A glutamate that follows a proline in a short helix is the most distinctive residue at this site on the sulfur relay protein TusC from Methylomonas koyamae. Just beyond it runs a loop of nonpolar side chains. The binder is a nanobody, numbered sequentially along its chain, as is the target. All structures and binding outcomes here come from computation, not measurement.

Target: MKSFLFVMRRPPHSGVGLAESLDALLTAAAFDQRVAVLWLDDGVLQLLAQQQPESLALKDTSAIFTALELYEVTELYLERESLQERGLVPEDLILPVRLVGRREINALIGGFAVAVPD

Starting nanobody: QVQLVESGGGLVQPGGSLRLSCAASGSSISNYLMGWYRQAPGEQRESVASMQKDDSPWYADSVKGRFTISRDNAKNTVALQMNSLKPEDTAVYYCHAKRYLRGGTPDYWGQGTQVTVSS

Folding the sequences together gives this model.
């Protein structure tokens, strides 16, 4: 069993997005690997509700949350300072995350065998 | 459905302390992001503090170090301890509950409690 930390730094639509990273992380989780996700920098913008037709926005958000629960991916981390610097609050996010201070980010990353960037 | 009722507001001198309490009913708050917002006259409502069930509190910079959010899931309550109060903290304080989307549960708000910091 290996531990994987998916590190999401890029804003929506500028690189590997949440949906594509979700496919990769769920594959690792399906093979009994420990999987966690860390959002920081512009990556935190991936967790904002999109201004899409209501049915599409609700469907996408619910599907993501349901998939994470189904595969027992519960280690969801987000850098606290990345929210503060962008004028965001936890209530703006579509997923429940555990806030981590910037000073602890390197230790968090170092606790996983593999770090997978977006 | 979650109903939220705030209490503990009042008039206090600068440098003083107040403890706000939010009692929830209708459902357990254990799976909610619980938070406090405030709104001064003519201003937008702003998030002050919030807390997930995993003891991961968030604070606005303007209150960091002075305010402490806490929750008691067994009593279905959330509290905001406010120390070193300033006139700028004068506002109506609202309890807020958000459940991340698991079937479209809406946000819930209390009616608000007035906090006035004045000499």
């Amino acid at each position: 069993m290996k531990s994987f930390l998916f590190v999401m730094r890029r804003p929506p639509h500028s690189g590997v997005g949440l949906a594509e990273s979700l496919d990769a992380l769920l594959t690792a989780a399906a093979f009994d690997q420990r999987v966690a996700v860390l959002w920081l920098d512009d990556g935190v913008l991936q967790l904002l509700a999109q201004q899409q037709p209501e049915s599409l926005a609700l469907k996408d958000t619910s599907a993501i949350f349901t998939a994470l629960e189904l595969y027992e991916v519960t280690e969801l981390y987000l850098e606290r300072e990345s929210l503060q610097e962008r004028g965001l609050v936890p209530e703006d996010l579509i997923l429940p995350v555990r806030l981590v201070g910037r000073r602890e980010i390197n230790a968090l990353i170092g606790g996983f065998a593999v770090a997978v960037p977006d | 459905q979650v109903q939220l009722v705030e209490s503990g507001g009042g008039l206090v001198q600068p440098g003083g302390s107040l403890r706000l309490s939010c009692a929830a009913s209708g459902s357990s708050i254990s799976n909610y992001l619980m938070g406090w917002y405030r709104q001064a006259p003519g201003e937008q409502r702003e998030s002050v503090a919030s807390m997930q069930k995993d003891d991961s509190p968030w604070y606005a910079d303007s209150v960091k170090g002075r305010f402490t959010i806490s929750r008691d899931n067994a009593k279905n309550t959330v509290a905001l301890q406010m120390n070193s109060l300033k006139p700028e903290d004068t506002a109506v304080y609202y309890c807020h509950a958000k459940r991340y989307l698991r079937g479209g549960t809406p946000d819930y708000w209390g009616q608000g409690t007035q906090v006035t910091v004045s000499s």

Every substitution is in the nanobody, and each variant is compared with the working design, the best one so far.

## Variant 1: positions 33, 50 and 100

The substitutions are leucine 33 to phenylalanine (CDR1), serine 50 to alanine (CDR2) and tyrosine 100 to histidine (CDR3). Leu33 rests on target Pro90 and Glu91, which Ser50 grazes. Tyr100 covers target Leu93 through Pro96 and hydrogen-bonds to the backbone of Pro90.

Predicted affinity is much lower, and no reliable pose emerges. Histidine may be too polar for that loop, though the other changes could contribute.

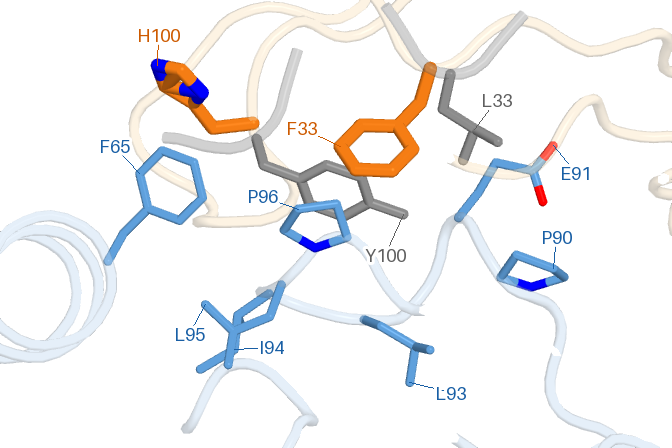
Tyrosine 100 to histidine and leucine 33 to phenylalanine, overlaid on the earlier pose, with old side chains gray, new ones orange and target residues, including Pro90 and Glu91, blue. Each close-up shows one of several predicted models, with close polar atoms joined by dashes; the text counts only contacts that most of the models share.

## Variant 2: positions 35, 50 and 100

Next come glycine 35 to tyrosine (CDR1), serine 50 to isoleucine and tyrosine 100 to tryptophan. Gly35 and Ser50 brush target Glu91, while Tyr100 lies on the nonpolar loop.

The result is a large predicted loss, with no dependable pose. Each replacement is bigger, so crowding is plausible.

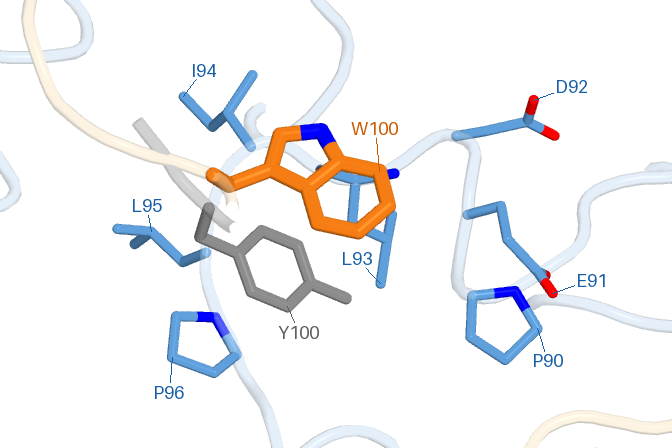
Tyrosine 100 to tryptophan, overlaid on the earlier pose beside target Pro90 through Pro96.

## Variant 3: positions 99, 100 and 103

This variant combines arginine 99 to glutamate, tyrosine 100 to phenylalanine and glycine 103 to aspartate, all in CDR3. Only Tyr100 has steady contacts, with the target's loop and Pro90 backbone.

The combination is expected to enhance affinity and becomes the working design. Phe100 packs against target Ile94, Leu95 and Pro96, giving up the hydrogen bond and the Leu93 contact, and binder Thr105 now reaches Ile94. A nonpolar ring plausibly suits this surface, but Glu99 and Asp103, though they make no steady contact, could help through charge or loop shape.

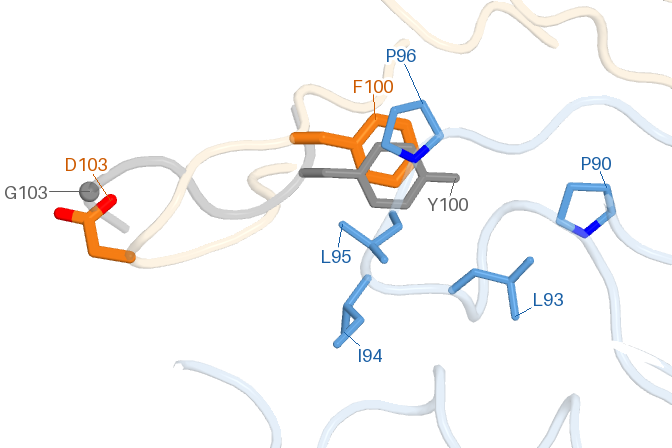
Tyrosine 100 to phenylalanine and glycine 103 to aspartate, with target Ile94, Leu95 and Pro96.

## Variant 4: positions 33, 50 and 101

Here we have leucine 33 to phenylalanine, serine 50 to threonine and leucine 101 to isoleucine. Leu33 and, faintly, Ser50 meet target Pro90 and Glu91; Leu101 in CDR3 skims target Phe65.

This is a far poorer predicted binder, with uncertain placement. Extra bulk against the target's short helix may be responsible.

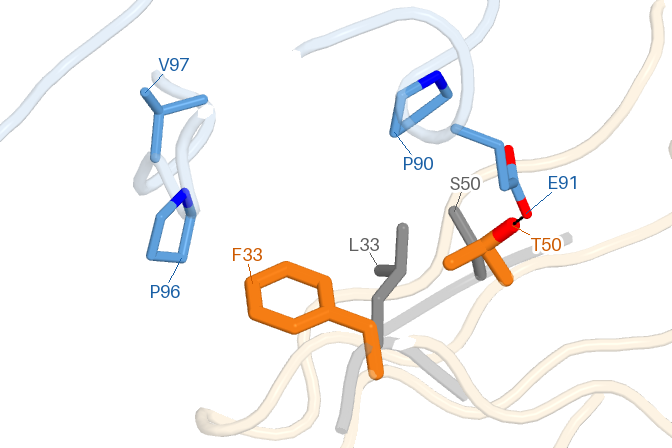
Leucine 33 to phenylalanine and serine 50 to threonine, near target Pro90 and Glu91.

## Variant 5: positions 57 and 98

Proline 57 to leucine in CDR2 is paired with lysine 98 to tyrosine in CDR3. Pro57 lightly touches target Arg80 and Leu99, and Lys98 lies against target Glu91.

The predicted effect is strongly negative, and the pose is unresolved. Losing a positive charge beside the glutamate could explain it, as could loosening CDR2 by removing its proline.

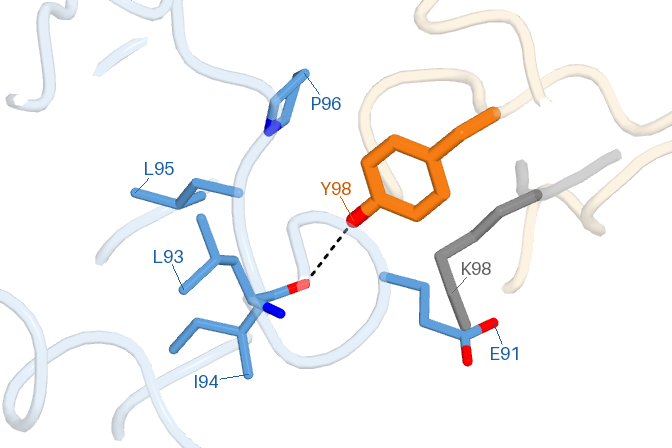
Lysine 98 to tyrosine, near target Glu91.

## Variant 6: positions 33, 56 and 102

The changes are leucine 33 to isoleucine, serine 56 to glutamine and arginine 102 to serine. Leu33 sits on target Pro90 and Glu91, and Ser56 grazes target Arg80 and Leu99. Arg102 leans on target Phe65 and forms a salt bridge with Glu69.

Predicted affinity falls sharply, leaving no trustworthy pose. Serine cannot form that salt bridge, which may be part of the cost.

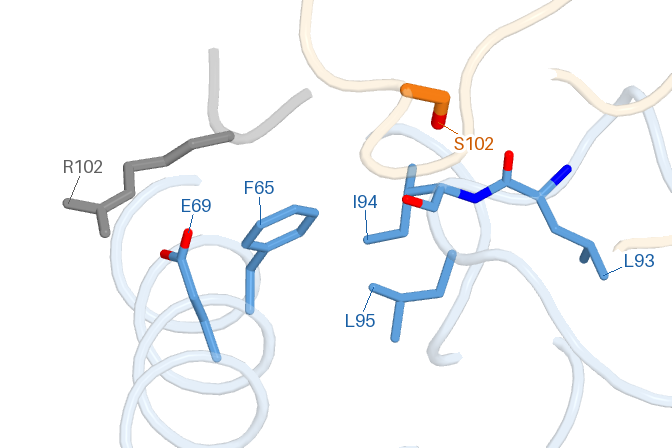
Arginine 102 to serine, overlaid on the earlier pose near target Phe65 and Glu69.

## Variant 7: positions 35, 100 and 101

Glycine 35 to isoleucine joins phenylalanine 100 to methionine and leucine 101 to phenylalanine. Gly35 has no steady partner, Phe100 covers target Ile94 through Pro96, and Leu101 brushes target Phe65.

The set is expected to reduce affinity greatly, and no convincing complex forms. Flexible methionine may replace a flat ring poorly, or the larger residues may not fit.

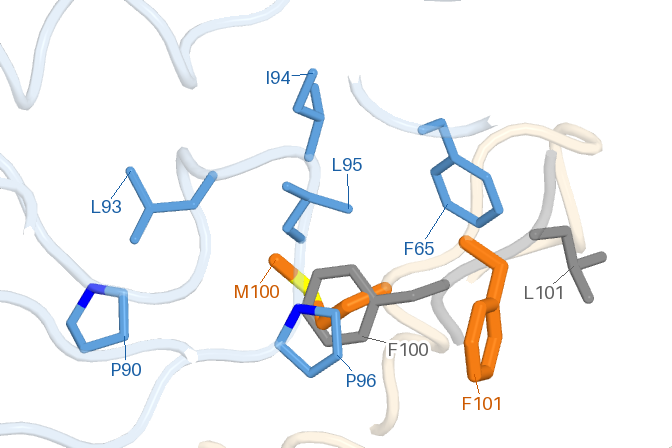
Phenylalanine 100 to methionine and leucine 101 to phenylalanine, overlaid on the earlier pose near target Phe65 and Pro96.

## Variant 8: positions 55 and 102

Both substitutions keep their charge: aspartate 55 to glutamate and arginine 102 to lysine. Asp55 in CDR2 touches target Arg98, while Arg102 engages target Phe65 and Glu69.

Predicted affinity is essentially unchanged, so the working design stays. Glu55 gains a salt bridge to target Arg98, but Lys102 only grazes target Phe65, Thr66 and Glu69. The new bridge may offset the lost one.

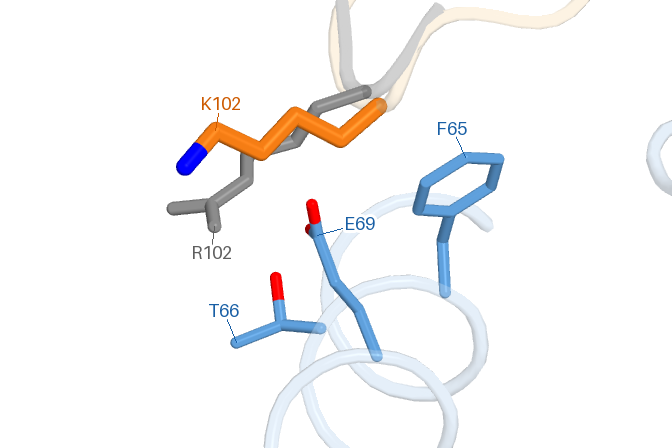
Arginine 102 to lysine, with target Phe65, Thr66 and Glu69.

## Variant 9: positions 33, 100 and 101

This one carries leucine 33 to isoleucine, phenylalanine 100 to tryptophan and leucine 101 to valine. The old residues contact the target's short helix, its nonpolar loop and, marginally, its Phe65, respectively.

A large predicted loss follows, without a settled pose. All three replacements are hydrophobic, so shape is the likelier problem.

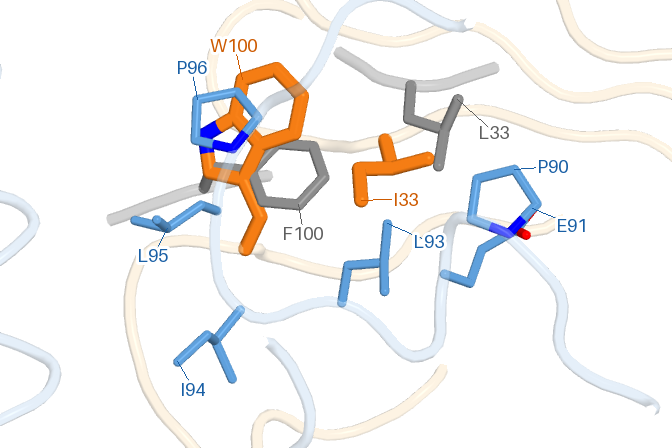
Phenylalanine 100 to tryptophan and leucine 33 to isoleucine, near target Pro90, Glu91 and Pro96.

## Variant 10: positions 96 and 105

In CDR3, histidine 96 to arginine accompanies threonine 105 to isoleucine. His96 rests against target Glu91, and Thr105 against target Ile94.

The variant is a much poorer predicted binder and cannot be placed reliably. Both swaps look complementary on paper, and the contacts do not explain the result.

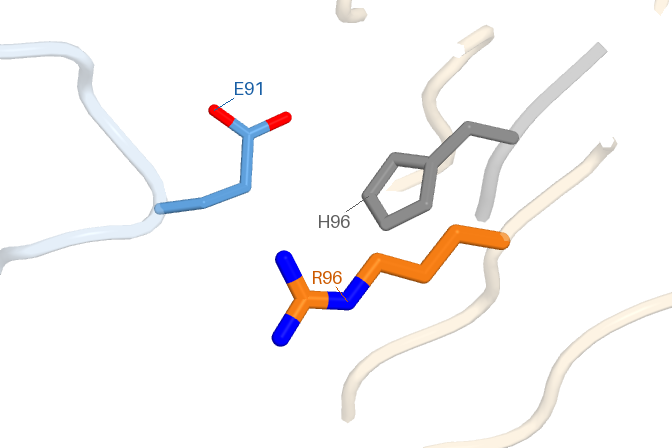
Histidine 96 to arginine, beside target Glu91.

## Variant 11: positions 52, 53 and 100

Glutamine 52 to tyrosine and lysine 53 to glutamate, in CDR2, come with phenylalanine 100 to tyrosine. Gln52 and Phe100 both touch target Pro96; Lys53 has no steady contact.

Predicted affinity is far lower, with no clear pose. Tyr100 is accommodated in the starting design, so the CDR2 changes may share the blame.

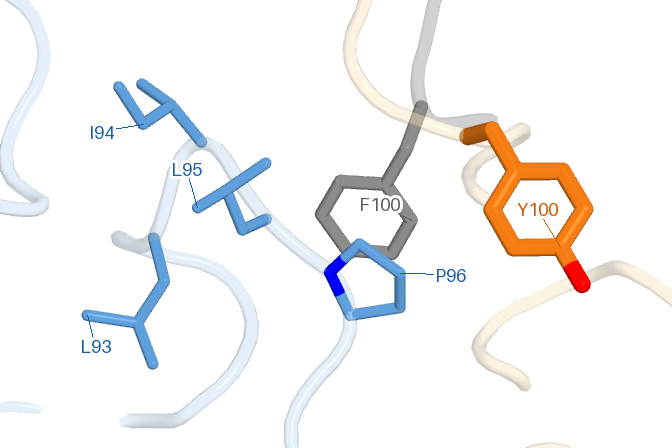
Phenylalanine 100 to tyrosine, overlaid on the earlier pose at target Leu93 through Pro96.

## Variant 12: positions 52 and 55

The substitutions are glutamine 52 to methionine and aspartate 55 to glycine. Gln52 lies on target Pro96, and Asp55 on target Arg98.

The pair gives a predicted gain and is carried forward. Met52 spreads across target Pro96, Val97 and Leu99. Gly55 makes no steady contact, but binder Asp54 now meets target Arg98. The backbone of binder Pro57 hydrogen-bonds to target Arg80, and binder Trp58 trades target Leu99 for Gln84. Methionine probably suits the nonpolar patch, while glycine may let CDR2 settle; their contributions cannot be separated.

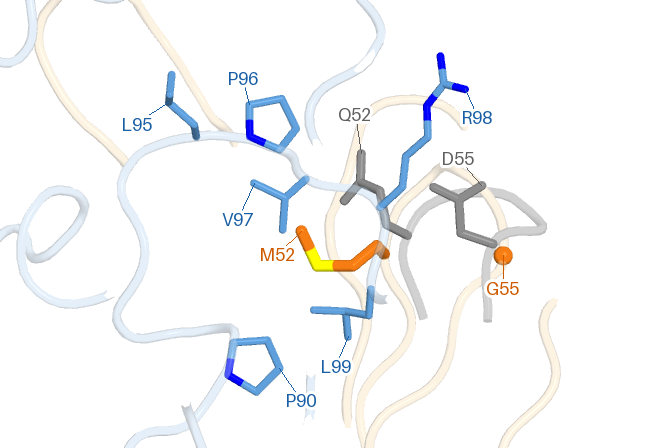
Glutamine 52 to methionine and aspartate 55 to glycine, with target Pro96 through Leu99.

## Variant 13: positions 35, 59 and 100

Now glycine 35 to arginine is combined with tyrosine 59 to lysine and phenylalanine 100 to tyrosine. Gly35 grazes target Glu91, the Tyr59 backbone hydrogen-bonds to target Gln84, and Phe100 covers the loop.

The predicted effect is heavily negative, and the pose is unreliable. Despite its attractive charge, arginine may not fit where glycine sat.

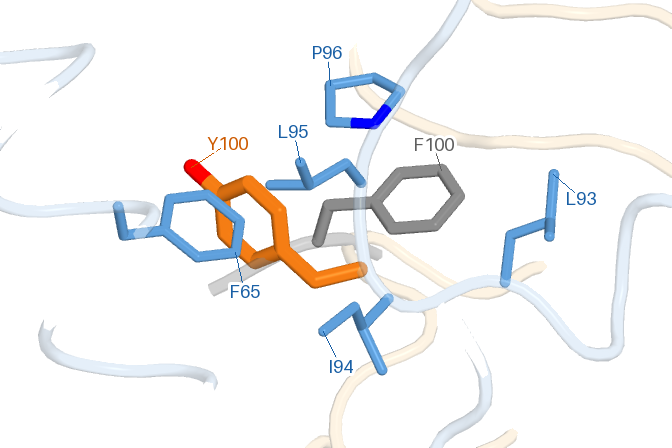
Phenylalanine 100 to tyrosine, overlaid on the earlier pose near target Phe65 and Ile94 through Pro96.

## Variant 14: positions 53 and 107

Lysine 53 to proline comes with aspartate 107 to asparagine in CDR3. Lys53 now rests on target Pro96, while Asp107 has no steady partner.

The predicted effect is neutral, and neither is kept. Pro53 preserves the contact, Asn107 still makes none, and binder Trp58 picks up target Arg80. Position 53 apparently does not need its charge.

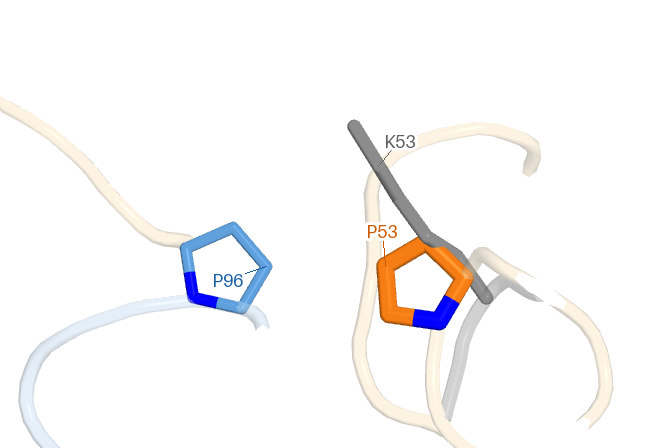
Lysine 53 to proline, against target Pro96.

## Variant 15: positions 100 and 102

This variant pairs phenylalanine 100 to histidine with arginine 102 to lysine. Phe100 sits on the target's loop, and Arg102 bridges to target Glu69.

Together they are expected to reduce affinity severely, and no firm pose remains. Lys102 is tolerated in variant 8, albeit alongside Glu55, so suspicion falls more on the polar histidine.

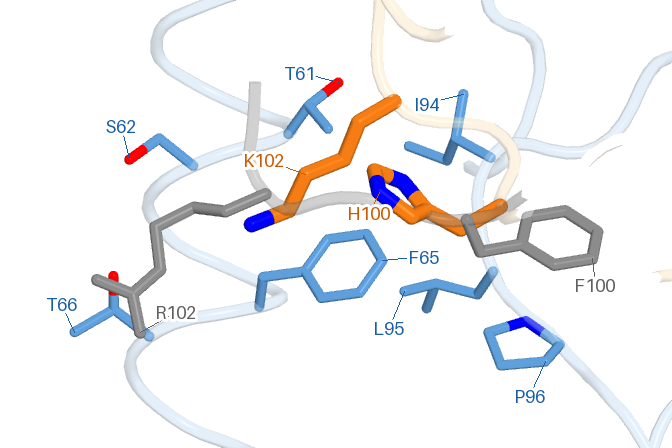
Phenylalanine 100 to histidine and arginine 102 to lysine, overlaid on the earlier pose near target Phe65 and Ile94 through Pro96.

## Variant 16: positions 100 and 101

The changes are phenylalanine 100 to alanine and leucine 101 to isoleucine. Phe100 contacts target Ile94 through Pro96, whereas Leu101 only skims target Phe65.

The predicted loss is large, with no credible pose. Alanine probably leaves the nonpolar loop uncovered.

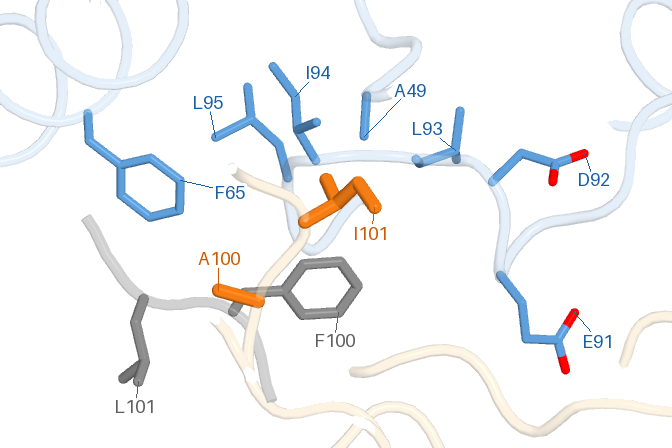
Phenylalanine 100 to alanine and leucine 101 to isoleucine, overlaid on the earlier pose near target Phe65, Ile94 and Leu95.

## Variant 17: positions 98 and 100

Lysine 98 to arginine goes with phenylalanine 100 to leucine. Lys98 lies against target Glu91 and hydrogen-bonds to its backbone, next to the loop under Phe100.

Predicted affinity is much lower, and the nanobody shifts. Arg98 keeps the hydrogen bond but not the packing, and Leu100 reaches only target Pro96. Binder Ser47 loses its hydrogen bond to target Glu91, Arg102 its salt bridge to target Glu69, and Thr105 its contact with target Ile94. Conservative swaps here seem able to unsettle the wider interface.

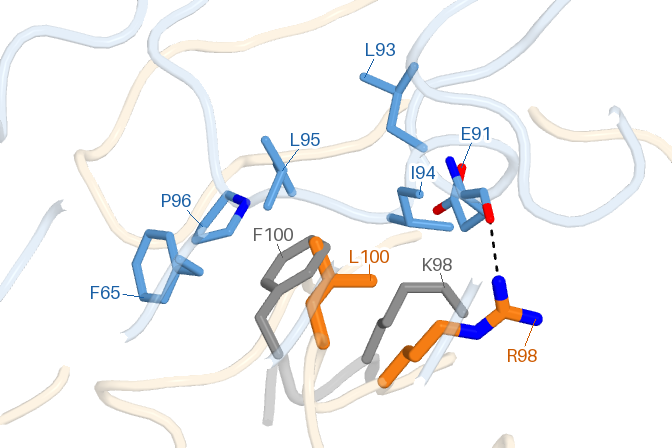
Phenylalanine 100 to leucine and lysine 98 to arginine, with target Glu91 and Ile94 through Pro96.

## Variant 18: positions 54 and 100

Aspartate 54 to arginine is tried with phenylalanine 100 to tyrosine. Asp54 touches target Arg98, and Phe100 the nonpolar loop.

This is a far poorer predicted binder, lacking a dependable pose. Repulsion between the two arginines is plausible, and the restored hydroxyl may also matter.

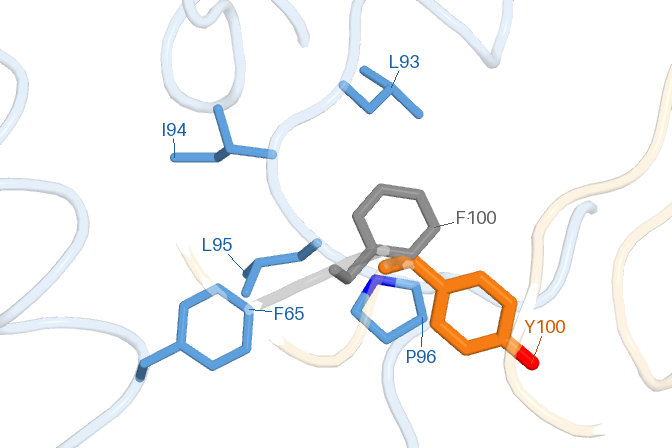
Phenylalanine 100 to tyrosine, overlaid on the earlier pose beside target Leu93 through Pro96.

## What the target wants

The best design is variant 12, which carries Met52, Gly55, Glu99, Phe100 and Asp103. Its modelled interface is confident, and its predicted affinity is far higher than the starting design's.

Final nanobody: QVQLVESGGGLVQPGGSLRLSCAASGSSISNYLMGWYRQAPGEQRESVASMMKDGSPWYADSVKGRFTISRDNAKNTVALQMNSLKPEDTAVYYCHAKEFLRDGTPDYWGQGTQVTVSS

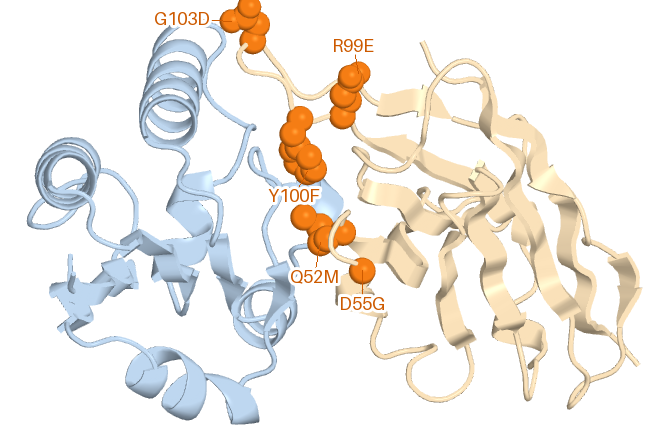
The final complex, with the target pale blue, the nanobody pale orange and side chains that differ from the start as orange spheres.

No substitution is tested alone, so these preferences are inferences. The predictions favor nonpolar cover for the target's loop and adjoining strand: phenylalanine at binder position 100 on Ile94 through Pro96, and methionine at 52 on Pro96, Val97 and Leu99. Around target Glu91, they favor keeping binder Leu33, Tyr37, Ser47, His96 and Lys98, which combine close packing with hydrogen bonds. At the edges, binder Arg102 pairs with target Glu69, Asp54 meets target Arg98, Trp58 covers target Val89 and Pro90, and the CDR2 backbone bonds to target Arg80 and Gln84.

The predictions argue against larger residues at binder positions 35 and 50, reshaping Leu33, and a positive charge facing target Arg98. Above all, they favor leaving Phe100 in place, since every variant that replaces it, whether with a smaller, larger or more polar residue, is a much poorer predicted binder.